Designing a minibinder against the UPF0102 protein DealDRAFT_1984

The target is DealDRAFT_1984, a UPF0102 protein from Bacillota, and the sequence used may be one domain of it. The binder is a helical protein of 73 residues.

Target sequence: MKTLGQKGEELAVDHLRRAGYLILARNWRCERGEIDIVAKAGNILVFVEVKTRRSSRLGTPQEAVDFRKQEKLRHLAYRFINATGITAAEYRFDVAAVNAKNNTVTIIKNAF

Starting binder: PLEEALRALEEYGPDNILSYFVRMVSKARSREEAEEMKRAFLEALRRFGYSERDLREAEEILRQAMEAVLRRQ

The predicted pose of the binder on its target:
Amino acid sequence: MKTLGQKGEELAVDHLRRAGYLILARNWRCERGEIDIVAKAGNILVFVEVKTRRSSRLGTPQEAVDFRKQEKLRHLAYRFINATGITAAEYRFDVAAVNAKNNTVTIIKNAF
Amino acid sequence: PLEEALRALEEYGPDNILSYFVRMVSKARSREEAEEMKRAFLEALRRFGYSERDLREAEEILRQAMEAVLRRQ
Repeated sequence: MKTLGQKGEELAVDHLRRAGYLILARNWRCERGEIDIVAKAGNILVFVEVKTRRSSRLGTPQEAVDFRKQEKLRHLAYRFINATGITAAEYRFDVAAVNAKNNTVTIIKNAF
Repeated sequence: PLEEALRALEEYGPDNILSYFVRMVSKARSREEAEEMKRAFLEALRRFGYSERDLREAEEILRQAMEAVLRRQ
């Protein structure tokens, strides 16, 4: 049985793949945390945070990543690059906003 | 190395090609063996249905990862 987060991540991966991203890693972990998806979009190495919800109600920005999480993800990206040796001309942080109720995915490029 | 790569992709899916490749090439005992593993892994991706465009992008990524692994050995 898949959790809400697992379903959201699968929807995000499928969406990114159809959009032409080459998926490199999923749930990349180190001692300090996890990156949901690492992908390549042309010459850009993209680190994607998946945000999943069941409701379409929007009282506040659900796609926003708070400052502490942003800093954590930047640190994790640095660790990914150092650990794997993978480099690219540009680096980008995207958010995949997933509505699990209607299975829609919105990619917010350069979210931070 | 081809059969190993094909089994990994079939069992675990294509979502973690980097991790599978790094595990495989970490077992290499020489640069020559690592290069053979890279070629085999790329052939496995081709058989798994990756387009020629994706294979070209994947080759550069795998080359970088292989060099990083070899540097650490």

The site spans a target strand running from Leu22 to Arg26, a helix bearing Phe80 and Thr84, and a loop containing Ile86 and Thr87. The binder approaches it with its second and fourth helices and nearby loops. Every structure and outcome here comes from computational prediction, with nothing measured in a laboratory.

Each candidate is compared with the parent sequence, the best design up to that point. Mutated residues always belong to the binder.

1. The first candidate changes asparagine 16 to histidine, arginine 53 to glutamine and glutamate 57 to aspartate. Asn16 hydrogen-bonds to the backbone of target Arg26, while Arg53 grazes target Gly20 and Glu57 grazes Leu22 and Gly42. Predicted binding is severely impaired, and the parent stays. No reliable complex emerges. Histidine may be unable to reproduce the hydrogen bond, but any of the mutations could be responsible.

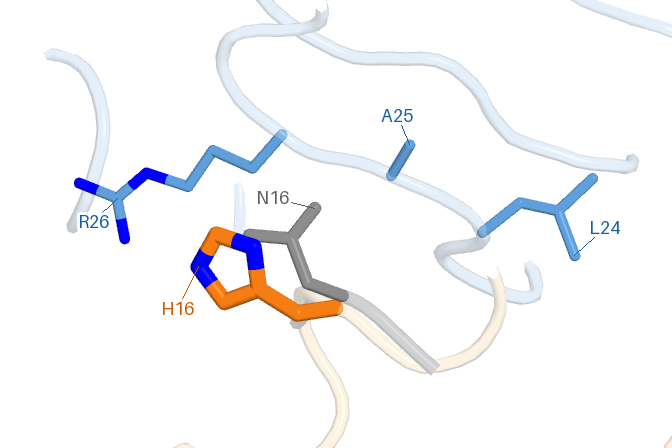
Asparagine 16 to histidine beside target Leu24, Ala25 and Arg26, with the old side chain gray, the new one orange and target residues blue. In every panel, a dashed line is a polar contact in that particular model; some don't hold up in repeat predictions, and the text doesn't count them.

2. Glutamate 57 goes to lysine and glutamine 64 to phenylalanine. Glu57 lies at the rim, whereas Gln64 rests on target Ile86 and hydrogen-bonds to Thr87. The pair likely makes a far looser binder and is discarded. The binder cannot be placed with confidence. Phenylalanine lacks the amide needed for those hydrogen bonds, although the charge reversal at 57 may also matter.

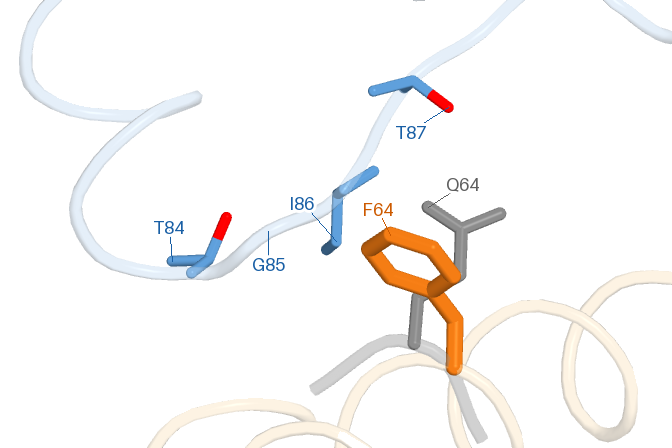
Glutamine 64 to phenylalanine near target Thr84, Gly85, Ile86 and Thr87.

3. Isoleucine 17 changes to phenylalanine and isoleucine 61 to leucine. Both touch target Leu24, and Ile61 also meets Lys40 and Ile86. In the model, the mutations appear beneficial to binding, and this candidate becomes the parent. Phe17 covers target Leu22 as well as Leu24, while Leu61 keeps the same partners. Binder Asp15 shifts its backbone hydrogen bond from target Arg26 to Ala25, and Gln64 gives up some contact. Fuller burial of the strand's leucines is a plausible cause, but neither mutation is tested alone.

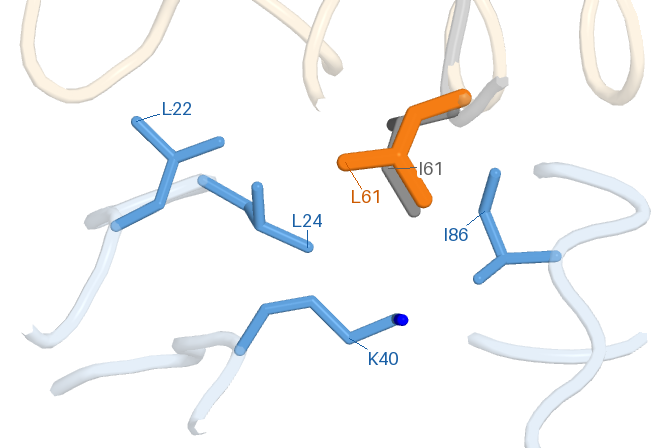
Isoleucine 61 to leucine among target Leu22, Leu24, Lys40 and Ile86.

4. Next come glutamate 57 to tyrosine and alanine 65 to glutamine. Glu57 now lies against target Leu22, and Ala65 brushes Thr84 and Ile86. Binding is predicted to be greatly impaired, so neither is kept. The model finds no convincing pose. Both replacements are larger, and either might crowd the fourth helix away from the target.

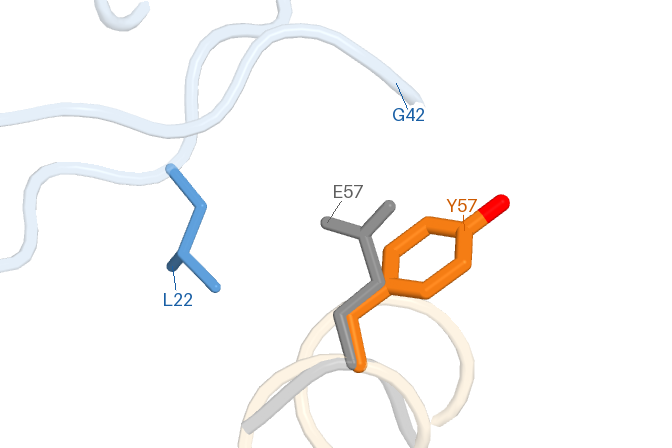
Glutamate 57 to tyrosine, laid onto the parent's pose, near target Leu22 and Gly42.

5. This candidate changes leucine 18 to tyrosine and alanine 68 to glutamine. Leu18 sits among target Leu24, Phe80, Thr84 and Ile86 and shares a backbone hydrogen bond with Leu24. Ala68 only skims Thr84 and Gly85. A much looser binder is expected, and the parent stands. Gln68 adds a hydrogen bond to the target's Gly85 backbone, but Tyr18 loses Phe80 and binder Leu61 leaves Leu24. The largely nonpolar pocket may be too small for tyrosine, though Gln68 could share the blame.

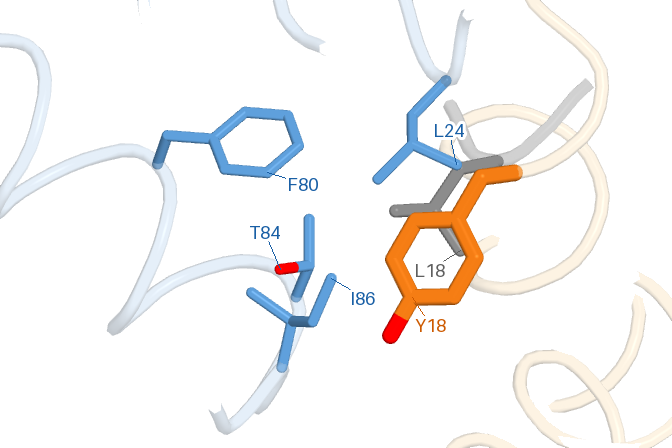
Leucine 18 to tyrosine among target Leu24, Phe80, Thr84 and Ile86.

6. Aspartate 15 goes to glutamate, leucine 18 to tyrosine and leucine 61 to phenylalanine. Asp15 forms salt bridges with target Arg17 and Arg26, and the leucines flank target Leu24 and Ile86. The set appears strongly detrimental to predicted binding and is dropped. No dependable pose results. Glutamate keeps the charge but extends its reach, and the new rings may overfill the center of the interface.

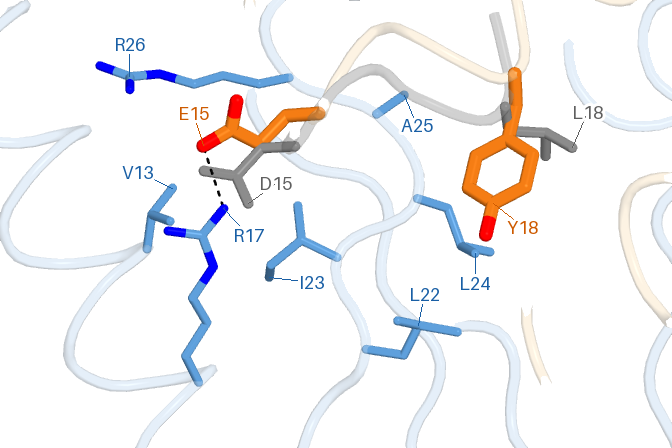
Aspartate 15 to glutamate and leucine 18 to tyrosine beside target Arg17 and the strand from Leu22 to Arg26.

7. The mutations are phenylalanine 17 to leucine, glutamate 57 to glutamine and glutamine 64 to asparagine. Phe17 covers target Leu22 and Leu24, Glu57 touches Leu22, and Gln64 bonds to the Thr87 backbone. Modelled binding is badly impaired, leaving the parent in place. The complex is too uncertain to inspect. Leucine offers less surface and asparagine less reach, so even these conservative changes could weaken both helices' contacts.

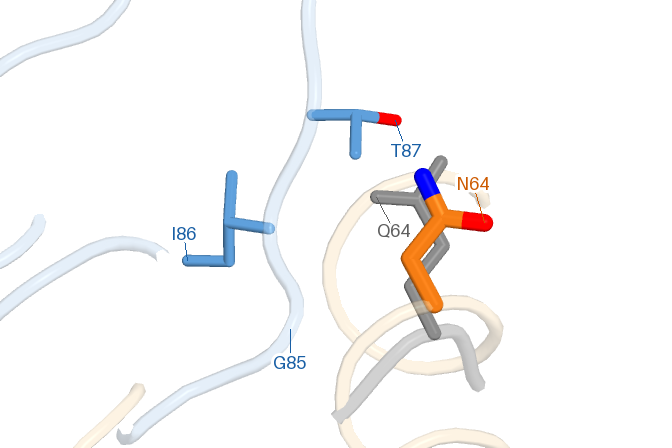
Glutamine 64 to asparagine near target Gly85, Ile86 and Thr87.

8. Leucine 61, which contacts target Leu24, Lys40 and Ile86, changes to glutamate. This likely makes the binder far looser, and leucine is retained. Glu61 keeps those neighbors and forms a salt bridge with Lys40, but binder Tyr50 and Asp54 lose hold of target Leu22. The ion pair probably cannot repay the cost of stripping water from a carboxylate between nonpolar side chains.

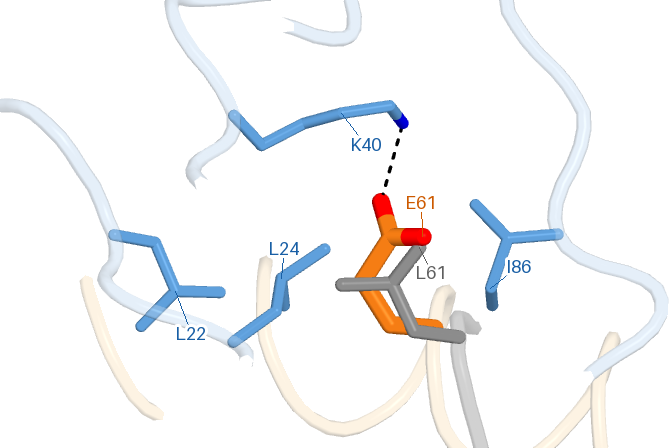
Leucine 61 to glutamate among target Leu22, Leu24, Lys40 and Ile86.

9. Alanine 8 goes to glycine, and lysine 38 and phenylalanine 41 each go to methionine. They lie in the first and third helices, without steady target contact. The combination appears beneficial to computed binding and becomes the parent. The new residues also stay clear of the target. Binder Gln64 regains a hydrogen bond to target Thr87, while Leu18 loses its backbone bond and Asn16 some packing. These contacts do not explain the gain, which may arise within the binder's own fold.

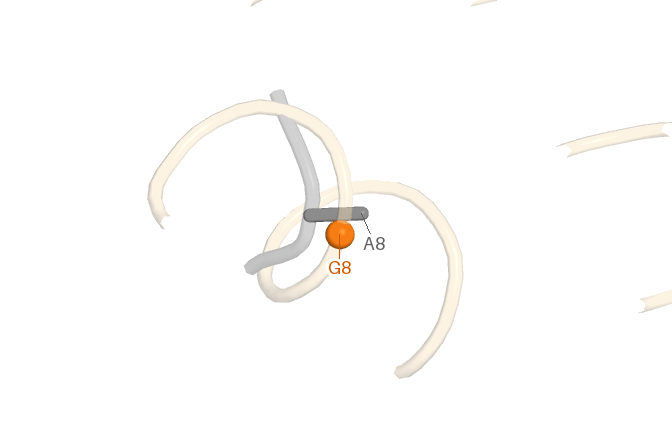
Alanine 8 to glycine, with no target residue close enough to draw.

10. Asparagine 16 changes to glutamate, phenylalanine 17 to leucine and valine 22 to tyrosine. Asn16 bonds to the target's Arg26 backbone, Phe17 rests on Leu24, and binder Val22 grazes Ala83 and Thr84. Predicted binding is heavily impaired, and the candidate is set aside. No credible pose forms. Lost hydrogen bonding, a smaller side chain at 17 and crowding at 22 are all possible causes.

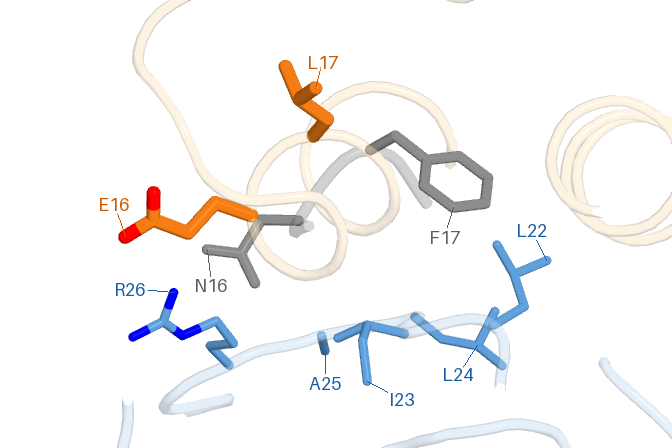
Asparagine 16 to glutamate and phenylalanine 17 to leucine, laid onto the parent's pose, along target Leu22 to Arg26.

11. Serine 19, which hydrogen-bonds to target Trp28, goes to proline. The mutation likely makes a tighter binder and is carried forward. Pro19 packs against target Ala25 and Trp28, and binder Leu18 recovers its backbone bond to Leu24 and its contact with Phe80. Proline is well tolerated in the first turn of a helix, where it lies here, and its ring suits an aromatic neighbor. It may also stiffen the segment that meets the strand.

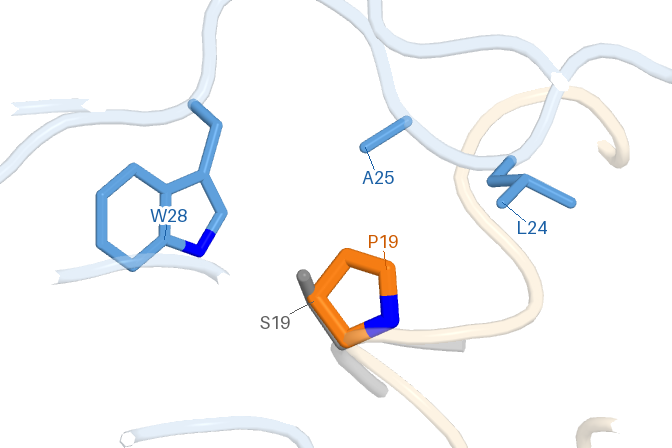
Serine 19 to proline beside target Leu24, Ala25 and Trp28.

12. Methionine 41 returns to phenylalanine, and arginine 53 goes to lysine. Met41 is away from the interface, and Arg53 just reaches target Gly20. The pair appears inconsequential for modelled binding, so the parent remains. Neither new residue holds the target, although binder Phe17 gains a backbone bond to Leu24. Met41 therefore seems dispensable in this background.

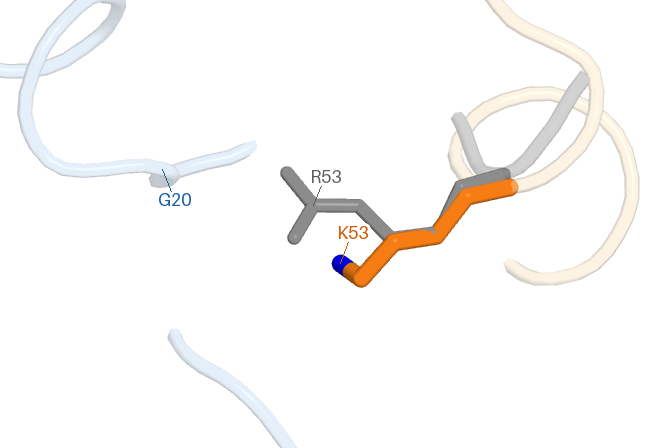
Arginine 53 to lysine near target Gly20.

13. Alanine 58, in slight contact with target Leu22, changes to asparagine. Binding is expected to be greatly impaired, and alanine stays. Asn58 presses against Leu22, while binder Phe17 and Tyr50 lose that residue and Leu18 loses its backbone bond. A larger, polar side chain seems to displace better nonpolar partners, and asparagine also favors helices less than alanine does.

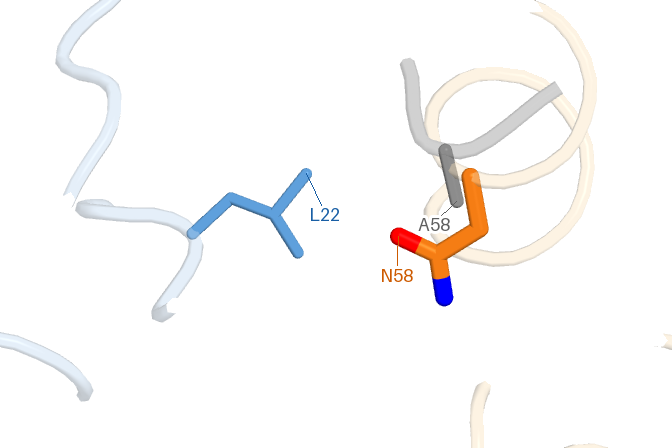
Alanine 58 to asparagine beside target Leu22.

14. Proline 19 goes to aspartate and leucine 61 to phenylalanine. Pro19 lies on target Ala25 and Trp28, and Leu61 on Leu24 and Ile86. Together they likely make a much looser binder and are not adopted. Asp19 scarcely reaches Trp28. Phe61 spreads onto target Leu22 and Lys40, but binder Phe17 leaves Leu22 and the Leu18 backbone bond breaks. Losing the proline or adding bulk at 61 could each unseat the second helix.

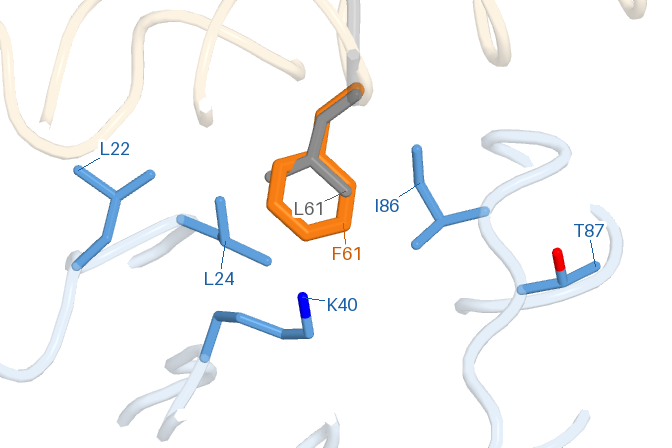
Leucine 61 to phenylalanine among target Leu22, Leu24, Lys40, Ile86 and Thr87.

15. Proline 1, at the amino terminus and without lasting target contact, changes to methionine. This appears inconsequential for predicted binding, and the parent is kept. Met1 is likewise uninvolved, as suits a chain end away from the site.

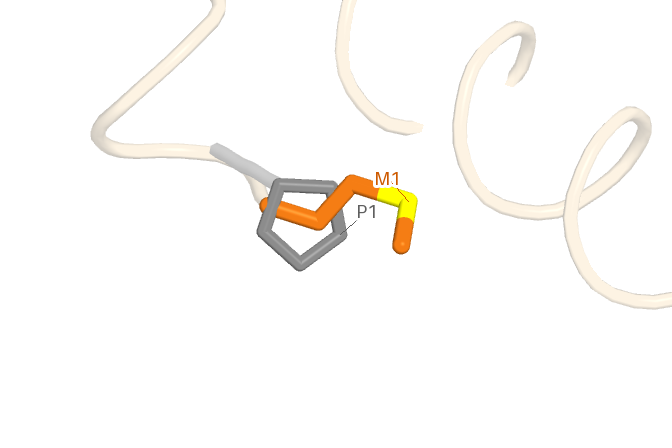
Proline 1 to methionine, with no target residue within drawing range.

16. Leucine 61, against target Leu24 and Ile86, goes to methionine. Computed binding is essentially unchanged, so leucine remains. Met61 keeps both partners and also reaches target Lys40. A flexible nonpolar side chain of similar volume apparently fills the space equally well.

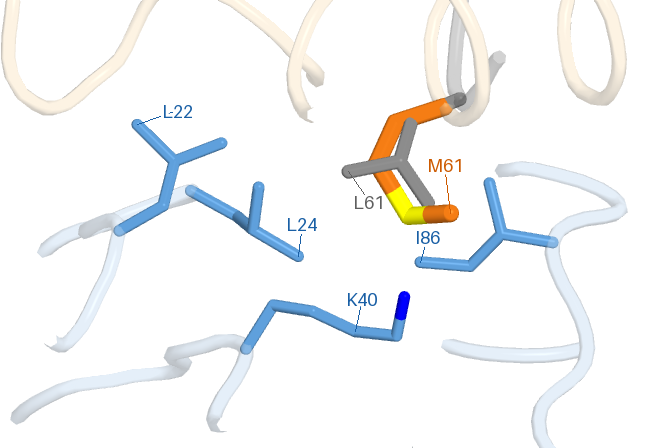
Leucine 61 to methionine among target Leu22, Leu24, Lys40 and Ile86.

17. Asparagine 16 changes to aspartate and alanine 65 to arginine. Asn16 lies against target Ala25 and Arg26 and bonds to the latter's backbone, while Ala65 skims Thr84 and Ile86. The result is likely a far looser binder, and it is discarded. The model settles on no trustworthy pose. Aspartate cannot donate a side-chain hydrogen bond as asparagine can, and arginine may not fit at 65, but the effects cannot be separated.

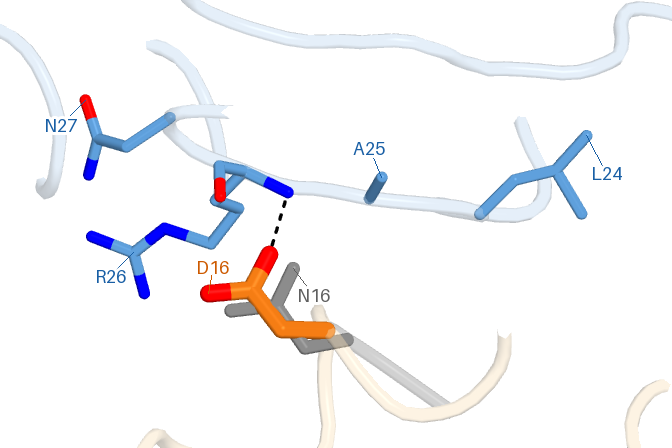
Asparagine 16 to aspartate beside target Leu24, Ala25, Arg26 and Asn27.

18. Tyrosine 20 goes to leucine and arginine 63 to lysine. Neither steadily touches the target. The mutations appear inconsequential for predicted binding, and the parent is retained. The replacements also make no lasting contact, suggesting that these positions have some freedom.

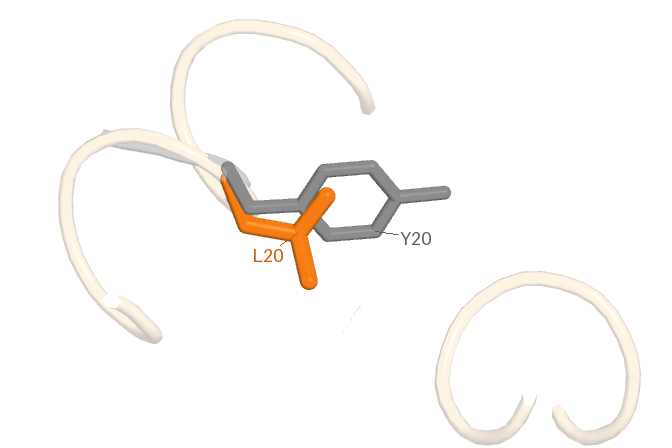
Tyrosine 20 to leucine, with no target residue near enough to show.

The best design is candidate 11, which has a confidently modelled interface and is predicted to bind far better than the start. It carries Phe17 and Leu61 from candidate 3, Gly8, Met38 and Met41 from candidate 9, and Pro19.

Final binder: PLEEALRGLEEYGPDNFLPYFVRMVSKARSREEAEEMMRAMLEALRRFGYSERDLREAEELLRQAMEAVLRRQ

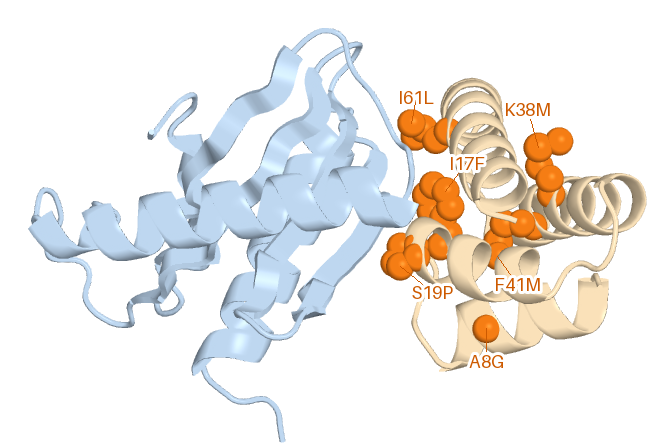
The final complex, with the target pale blue, the binder pale orange and side chains that differ from the start as orange spheres.

The predictions favor a binder that covers the target's nonpolar patch with closely fitted side chains. Binder Phe17 spans target Leu22 and Leu24, Leu18 sits among Leu24, Phe80, Thr84 and Ile86, and Pro19 rests on Ala25 and Trp28. Position 61, against Leu24 and Ile86, suits leucine or methionine.

Polar contacts surround this patch in the favored model. Binder Asp15 pairs with target Arg17 and Arg26, and the backbone at 15 and 18 bonds to the target strand. Asn16 bonds to target Arg26, Gln64 to Thr87, and Arg72 to the backbone of Asn82 and Ala83.

The clearest things to avoid are glutamate at 61 and asparagine at 58, each of which sharply lowers predicted binding despite adding contact. The predictions also disfavor tyrosine at 18, phenylalanine at 61, leucine at 17, larger residues at 65, and replacing Asn16, Glu57 or Gln64, although these were tested only alongside other mutations.